Mutating a minibinder against an Ilyobacter FMN-binding protein

Target, a pyridoxamine 5'-phosphate oxidase-related FMN-binding protein from Ilyobacter: MKSIKELKNLISKIGSKQLFAVLATSNKNQPYTSLVAFALTEDLKKLVFITPRDTRKFQYLSENNNVSLMIDNSENQKVDISKAVGITITGKSRDSSGEERENLLNLFITKHPQMNEFAFSKGCSVVSVDINRYDVVERFQNVSVLEFSKNS

Starting minibinder, 72 residues: SESFDSEFLRSNSALLLRNPEAFFEAARKVIEERGRELLASGSPEGMAEYERILEQKRQLERYEIFWPYLLQ

Computed backbone of the complex, before any changes:
Amino acid sequence: MKSIKELKNLISKIGSKQLFAVLATSNKNQPYTSLVAFALTEDLKKLVFITPRDTRKFQYLSENNNVSLMIDNSENQKVDISKAVGITITGKSRDSSGEERENLLNLFITKHPQMNEFAFSKGCSVVSVDINRYDVVERFQNVSVLEFSKNS
Amino acid sequence: SESFDSEFLRSNSALLLRNPEAFFEAARKVIEERGRELLASGSPEGMAEYERILEQKRQLERYEIFWPYLLQ
């Protein structure tokens, strides 16, 4: 069983290397999945992604802010499957503003510099996900949970 | 860092937005030239950096494949 520190280190390492996540949203109890480029904050409490407001994913977020994201460390080469890790991230989305927006935007651009002009586009939202929980699965059977208190 | 030359990528991000094909072609040429230079060095330090260039190349390819989907 991993310690909290070891689990945080694993999540941080995967989150810094992986470029994209599958975002799950819902609309009237109907799930919808889409792809986002993302970044995690150092304290692992927030995830940022940027999307045009004229997208289905953003319309669904405006109606229901409960979200989940899936990331992994799978590679397109012959990677040892015993080292495979999948992470499900659960949280609530917000359209960020003010100082929080600027900080998250800078974090995003540091990880995705080629998306600088996209990220600054006026039609884009800098979406913050306040993360409640990480479910980490390793080697098919090793499941670990990092969960944050609602009143912390 | 985890990205291909952050300064090059940031400085050329407007091209990615206007003409993704041209952006990916230009970026690919630069990263491949760098890879050839590092292989030619023959040093352990050059080979370690070459491994980082290979990872950056894989990341560039993922952006190229998924760029249309990131905009949906």
């Amino acid at each position: 069983m991993k310690s909290i520190k070891e689990l945080k280190n694993l999540i941080s390492k995967i989150g810094s290397k992986q470029l994209f996540a599958v975002l799950a949203t819902s609309n009237k109890n109907q799930p919808y999945t889409s792809l986002v480029a993302f970044a995690l904050t150092e304290d692992l409490k927030k995830l940022v992604f940027i999307t045009p407001r004229d997208t289905r994913k953003f319309q669904y977020l405006s109606e229901n802010n409960n979200v989940s994201l899936m990331i992994d460390n799978s590679e397109n080469q012959k990677v040892d499957i015993s080292k495979a890790v999948g992470i499900t991230i659960t949280g609530k989305s917000r359209d960020s503003s003010g100082e929080e927006r600027e900080n998250l935007l800078n974090l995003f651009i540091t990880k995705h510099p080629q998306m600088n002009e996209f990220a600054f586009s006026k039609g884009c939202s800098v979406v913050s996900v306040d993360i409640n929980r990480y479910d980490v699965v390793e080697r098919f059977q090793n499941v670990s949970v990092l969960e944050f208190s609602k009143n912390s | 860092s985890e990205s291909f030359d952050s300064e090059f990528l940031r400085s050329n991000s407007a091209l990615l937005l206007r003409n993704p094909e041209a952006f990916f072609e230009a970026a690919r040429k630069v990263i491949e030239e760098r890879g050839r230079e590092l292989l030619a060095s023959g040093s352990p330090e050059g080979m370690a950096e070459y491994e980082r260039i290979l990872e950056q190349k894989r990341q560039l390819e993922r952006y190229e494949i998924f760029w249309p989907y990131l905009l949906q």

The site had two neighboring parts. The binder's first helix lay along the target's Pro113 to Phe118, a largely polar stretch running from a loop into a helix. Its third helix covered a hydrophobic patch formed by the target's Leu19, Phe20, Leu35, Val36 and Ala37.

Each candidate was made from the best design so far, called the template, and compared with it. All structures and effects described here were computed predictions, and none was checked by experiment.

The first candidate combined R10A, Y69H and Q72E, and computed binding went down. Alanine gave up Arg10's packing on the target's Pro113 and Asn116, while the binder's Ser13 lost its hydrogen bond to the target's Glu117 backbone. His69 settled against the target's Leu35, but Glu72 lacked the earlier backbone hydrogen bond to its Lys57. Either end of the binder could have been responsible.

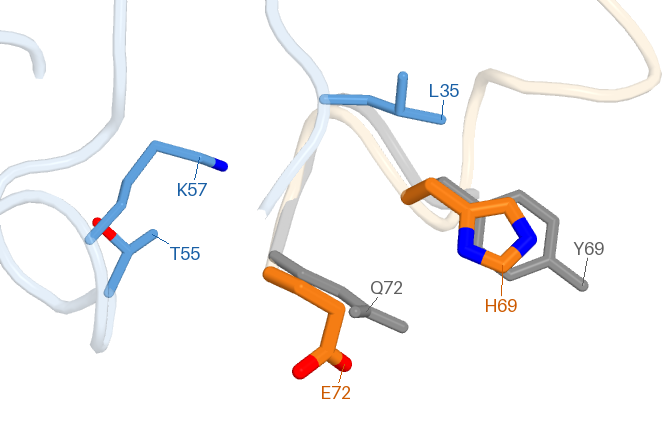
Q72E and Y69H near the target's Leu35, Thr55 and Lys57, with old side chains gray, new ones orange and target residues blue. In every panel, a dashed line is a polar contact in that particular model; only those that persist from model to model count as bonds in the text.

S3A, L9F and R10K together gave a predicted loss. Phe9 covered the target's Pro113 and Gln114 as leucine had, but neither Ala3 nor Lys10 kept a lasting contact. Lysine preserves arginine's charge without its flat guanidinium group, so shape may have mattered more than charge at position 10.

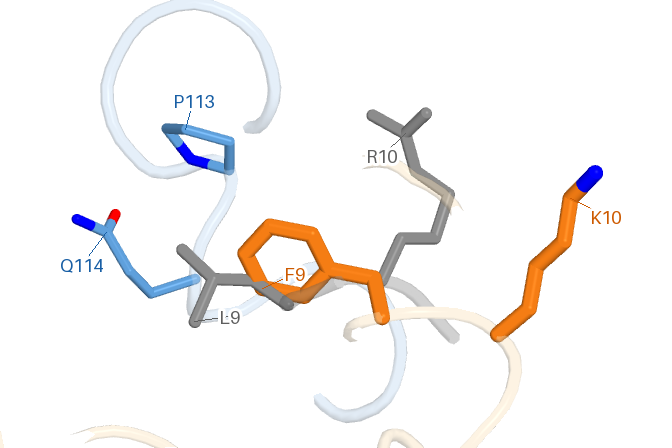
R10K and L9F by the target's Pro113 and Gln114, with the old binder overlaid on the new pose.

The set R10H, L17F, Q59H and Y63R was predicted to weaken binding. His10 and Phe17 kept their predecessors' partners, and His59 added a hydrogen bond to the target's Lys17 backbone. Arg63 traded tyrosine's contacts with the target's Phe20 and His112 for hydrogen bonds to its Gln114 and Lys111 backbone. New hydrogen bonds did not guarantee a better design.

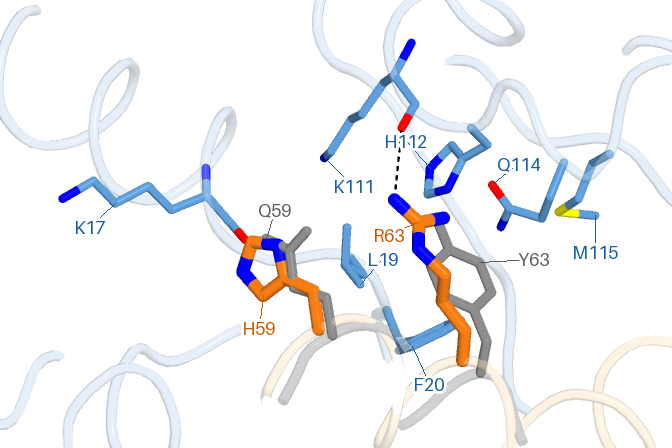
Y63R and Q59H among the target's Lys17, Leu19, Phe20, Lys111, His112 and Gln114.

S13R alone made the design less likely to bind, by the model. Serine had nestled against the target's Gln114, Asn116 and Glu117, hydrogen bonding to the Glu117 backbone. Arginine kept only the Glu117 packing, and the binder's Leu9 and Arg10 lost contacts too, suggesting that a long side chain pushed the helix out of place.

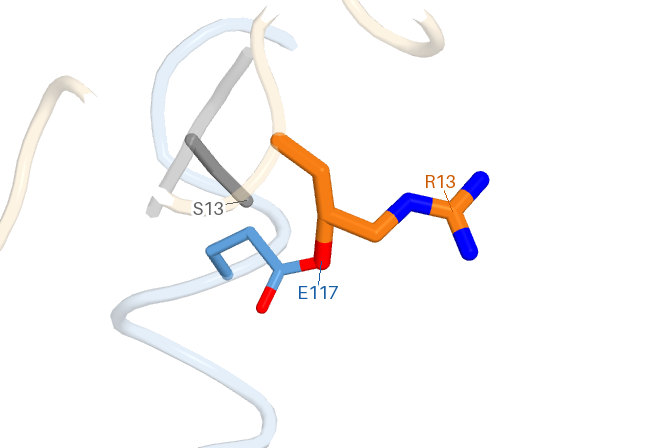
S13R beside the target's Glu117, with the old binder overlaid on the new pose.

With E2Y, L70F and L71I, computed binding fell sharply. Tyr2 stayed off the interface. Phe70 reached the target's Met115 but no longer its Ala37, and Ile71 only grazed the target's Phe118, where leucine had packed. The binder's first helix also lost contacts. These hydrophobic swaps probably fitted the surface poorly, though their effects were not separated.

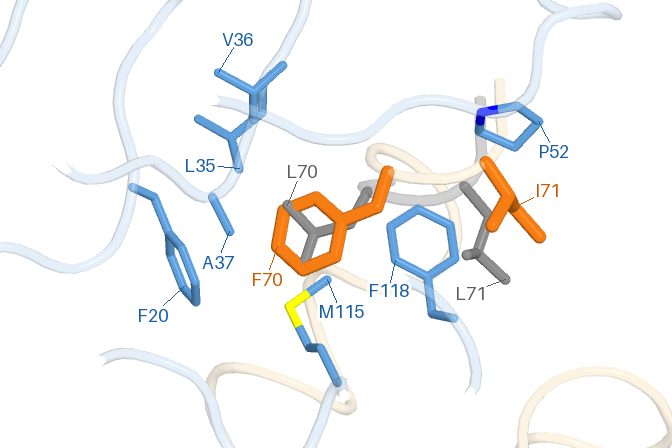
L70F and L71I against the target's Phe20, Leu35, Val36, Ala37, Met115 and Phe118.

F23N brought a predicted loss. Phe23, on the binder's second helix, had rested against the target's Gln114, whereas the smaller, polar asparagine found no steady partner. The ring may have both covered that glutamine and supported the binder's fold.

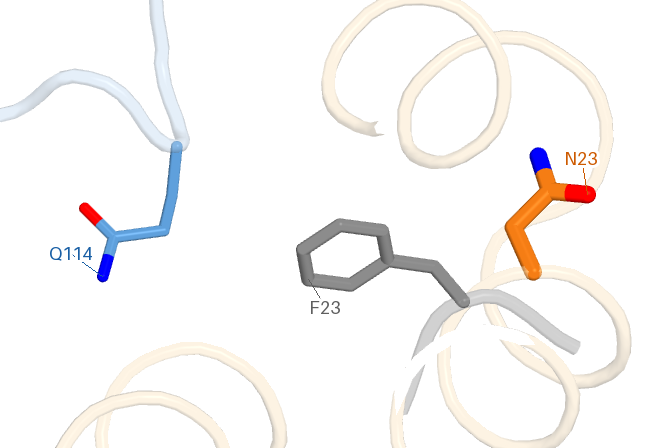
F23N next to the target's Gln114.

S13K was predicted to weaken binding. Lysine merely brushed the target's Glu117, losing serine's hydrogen bond, and the binder's Leu9 and Arg10 again shed contacts. New backbone hydrogen bonds elsewhere did not compensate. As with arginine, a close fit seemed to outweigh placing a positive charge near the glutamate.

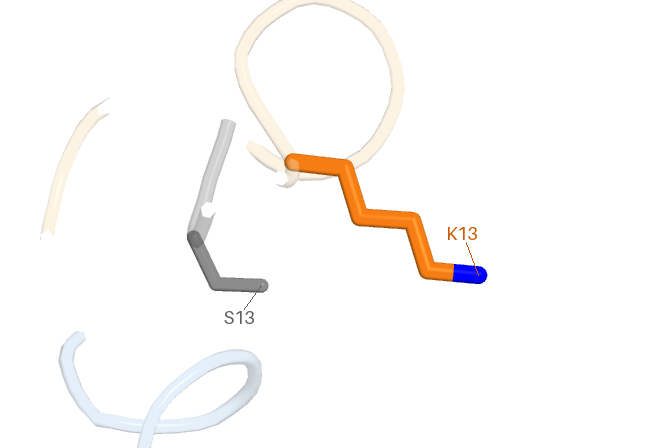
S13K, with the old binder overlaid on the new pose and no target residue near enough to draw.

Computed binding dropped for the candidate carrying E2P, F23L and F66Y. Pro2 had no regular partner, and Tyr66 retained phenylalanine's packing on the target's Phe20 and Leu35. Leu23 lost touch with the target's Gln114, as did the binder's Arg10 with the target's Pro113. The resemblance to F23N made position 23 a plausible cause.

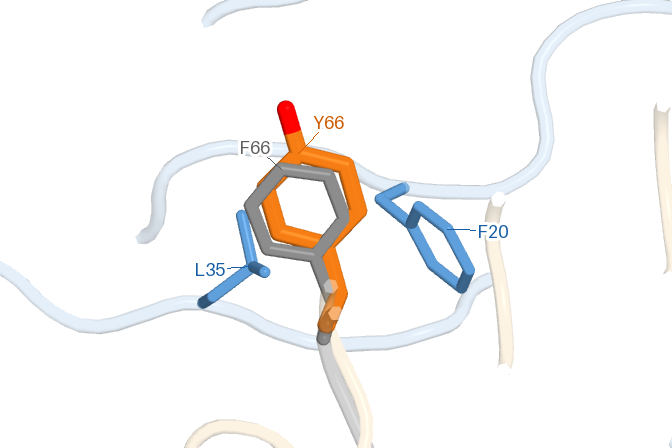
F66Y against the target's Phe20 and Leu35.

Y63A left predicted binding about the same, and the template was kept. Tyrosine had packed on the target's Leu19, Phe20 and Gln114 and hydrogen bonded to its His112. Alanine touched only Phe20, while the binder's Gln59 gained a hydrogen bond to the target's Lys17 backbone. Either that compensated, or the ring contributed less than its contacts suggested.

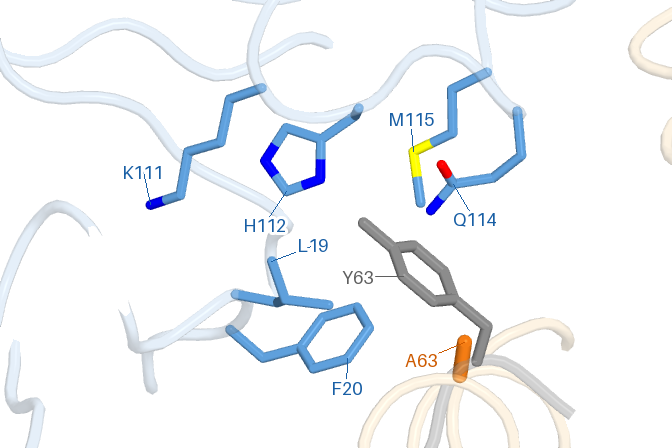
Y63A among the target's Leu19, Phe20, His112 and Gln114.

L9P, N12L, S13D and Q59G produced a large predicted loss. The binder could not be placed reliably, so no new contacts could be read. Proline may have disrupted the first helix, and aspartate may have been repelled by the target's Glu117, which serine had touched. Glycine also removed the side chain that had met the target's Leu19.

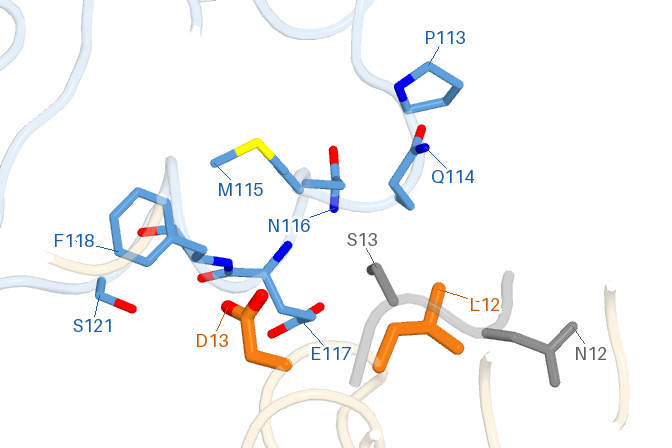
S13D and N12L laid onto the earlier design's pose, beside the target's Pro113 to Phe118.

S3D gave a predicted gain and became the template. Ser3, in the binder's opening loop, had only skimmed the target's Pro113, and aspartate made no lasting contact, so contacts did not explain the result. An acidic residue near a helix's amino end can stabilize it, which may have happened here.

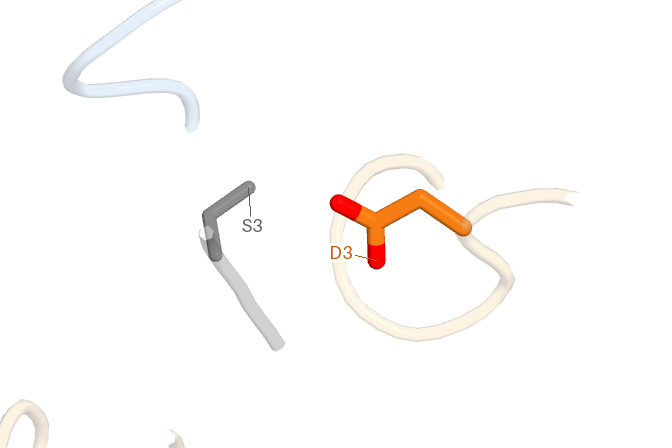
S3D, with the old binder overlaid on the new pose and no target residue near enough to draw.

S6D sent computed binding steeply down. Serine's light touch on the target's Pro113 disappeared, the binder's Arg10 and Ser13 both left the target's Asn116, and Ser13 lost its hydrogen bond to the target's Glu117 backbone. A larger, charged group at the interface's edge apparently unsettled the next turns of the helix.

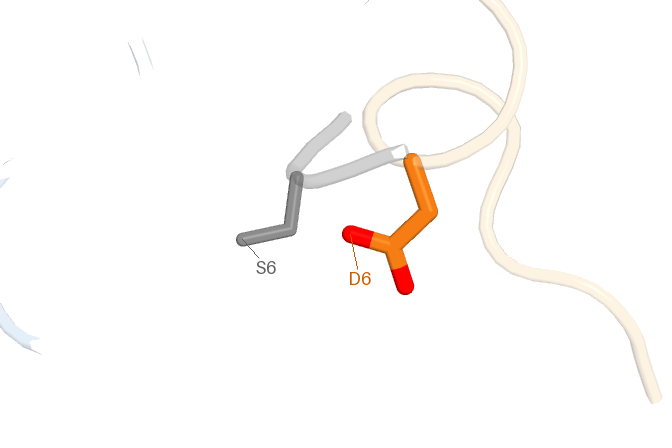
S6D, with the old binder overlaid on the new pose and no target residue within drawing range.

R10F made no real difference to predicted binding and was not adopted. In this template Arg10 packed on the target's Asn116. Phenylalanine kept that contact and reached the target's Ile109, a reasonable hydrophobic pairing that brought no clear benefit alone.

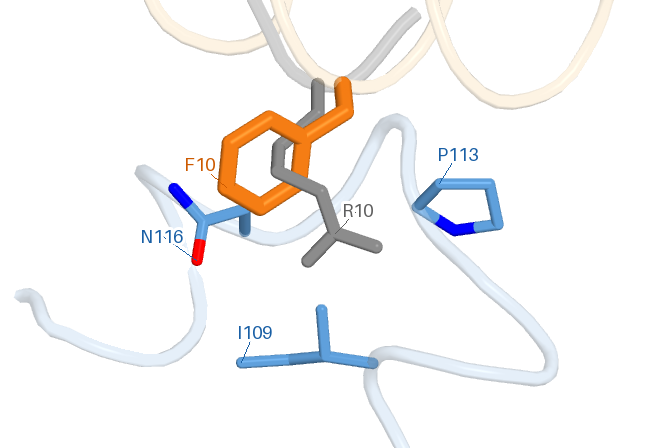
R10F near the target's Ile109, Pro113 and Asn116.

Combining F8W, R10F and L17V was predicted to strengthen binding, and all three entered the template. Phe10 again met the target's Ile109 and Asn116, Val17 kept leucine's contacts with the target's Glu117 and Phe118, and Trp8 stayed clear of the interface. Since R10F alone was neutral, the gain presumably required at least one of the other mutations, but the contacts did not show why.

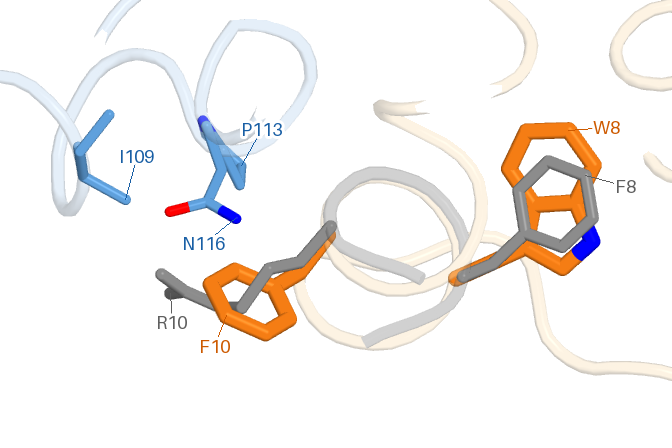
R10F and F8W, with the target's Ile109, Pro113 and Asn116.

A candidate with V17L, F23Y and Q59Y was less likely to bind, by the model. Leu17 and Tyr23 touched the same target residues as before, and Tyr59 stayed on the target's Leu19 while adding a hydrogen bond to its Lys17 backbone. The contacts left the loss unexplained, although it was compatible with a preference for valine at position 17.

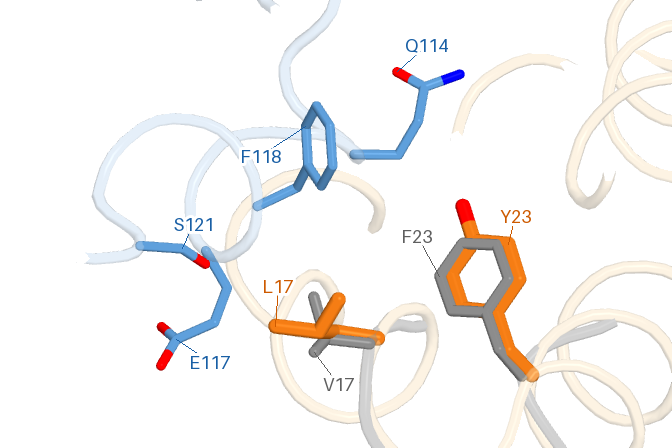
V17L and F23Y near the target's Gln114, Glu117 and Phe118.

Computed binding went up with E2M, D5V, E7Q and G46A, making this the new template. None of these positions held steadily to the target before or after, so any benefit was probably indirect. Removing three acidic side chains may have eased charge repulsion, and alanine, which favors helices more than glycine does, may have steadied the third helix.

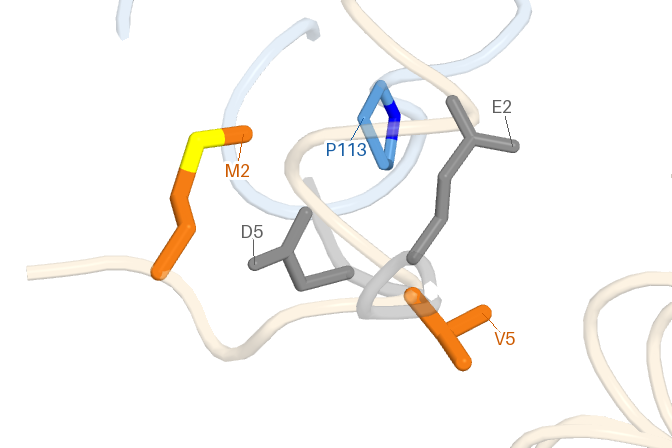
E2M and D5V with the target's Pro113, the old binder overlaid on the new pose.

S6A, F10P and E61Q were predicted to weaken binding greatly. Pro10 touched the target's Pro113 in place of its Ile109 and Asn116, while Ala6 and Gln61 had no stable target partner. Proline lacks the backbone amide hydrogen that a helix needs, making it the likeliest culprit, though it was not tested alone.

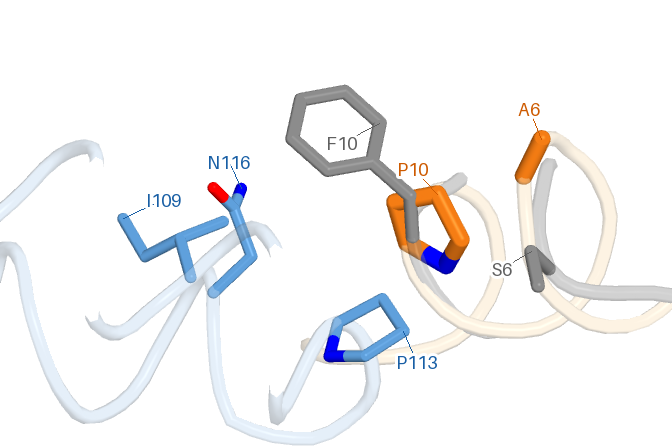
F10P and S6A beside the target's Ile109, Pro113 and Asn116.

L9V, F10L, F66L and L70A led to a large predicted loss. Val9 and Leu66 kept the earlier partners, and Leu10 exchanged the target's Ile109 for its Pro113. Ala70 held only the target's Phe20, giving up Leu35, Val36, Ala37 and a backbone hydrogen bond to Lys57. Uncovering that hydrophobic patch probably cost the most, but all four side chains shrank at once.

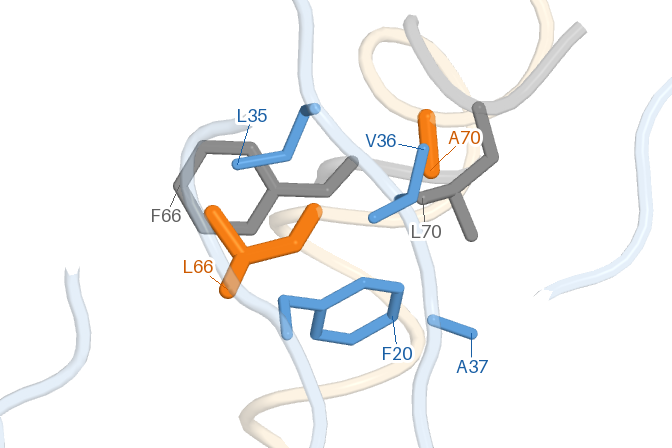
L70A and F66L over the target's Phe20, Leu35, Val36 and Ala37.

With L9N, S13R, L16T and Y63I, the design was far less likely to bind, by the model. No dependable pose emerged. All four original residues had packed around the target's Gln114, and S13R had been unfavorable alone, so the other mutations may have compounded that disruption.

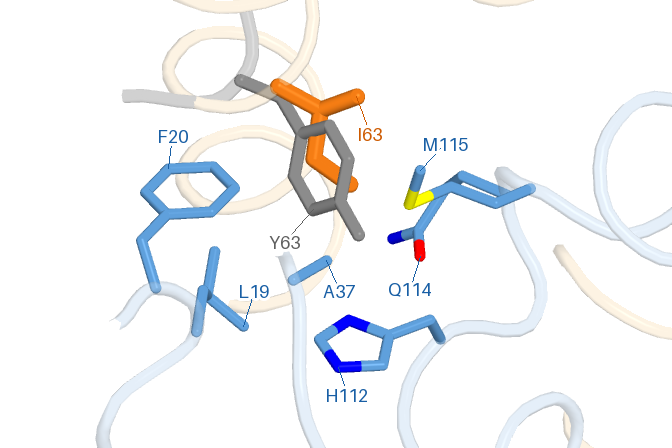
Y63I laid onto the earlier design's pose, near the target's Leu19, Phe20, His112 and Gln114.

The best design overall carried E2M, S3D, D5V, E7Q, F8W, R10F, L17V and G46A. Its interface was confidently modelled, and its predicted binding was far better than at the start.

Final sequence: SMDFVSQWLFSNSALLVRNPEAFFEAARKVIEERGRELLASGSPEAMAEYERILEQKRQLERYEIFWPYLLQ

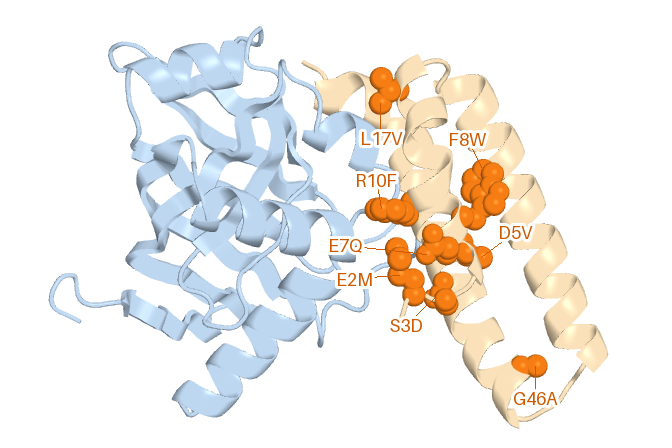
The final complex, with the target pale blue, the binder pale orange and side chains that differ from the start as orange spheres.

Along the target's Ile109 to Phe118, the predictions favored an unbroken, closely seated binder helix. Its clearest requirement was a small residue at position 13, where serine hydrogen bonded to the target's Glu117 backbone. Around it, the binder's Leu9, Phe10, Leu16 and Val17 supplied hydrophobic packing, with Phe23 against the target's Gln114. On the third helix, the favored arrangement placed Phe66 and Leu70 over the target's hydrophobic strands, and Trp67 and Leu71 on its Phe118. The binder's Arg58 also formed a salt bridge with the target's Glu75, of untested value, while the well-connected binder residue Tyr63 had tolerated alanine.

The predictions argued against long basic side chains at binder position 13, aspartate at 6 and asparagine at 23. Less directly, they disfavored prolines within the first helix and resizing Leu70. They favored preserving the central contacts while adjusting the residues around them, including those that made no steady contact with the target.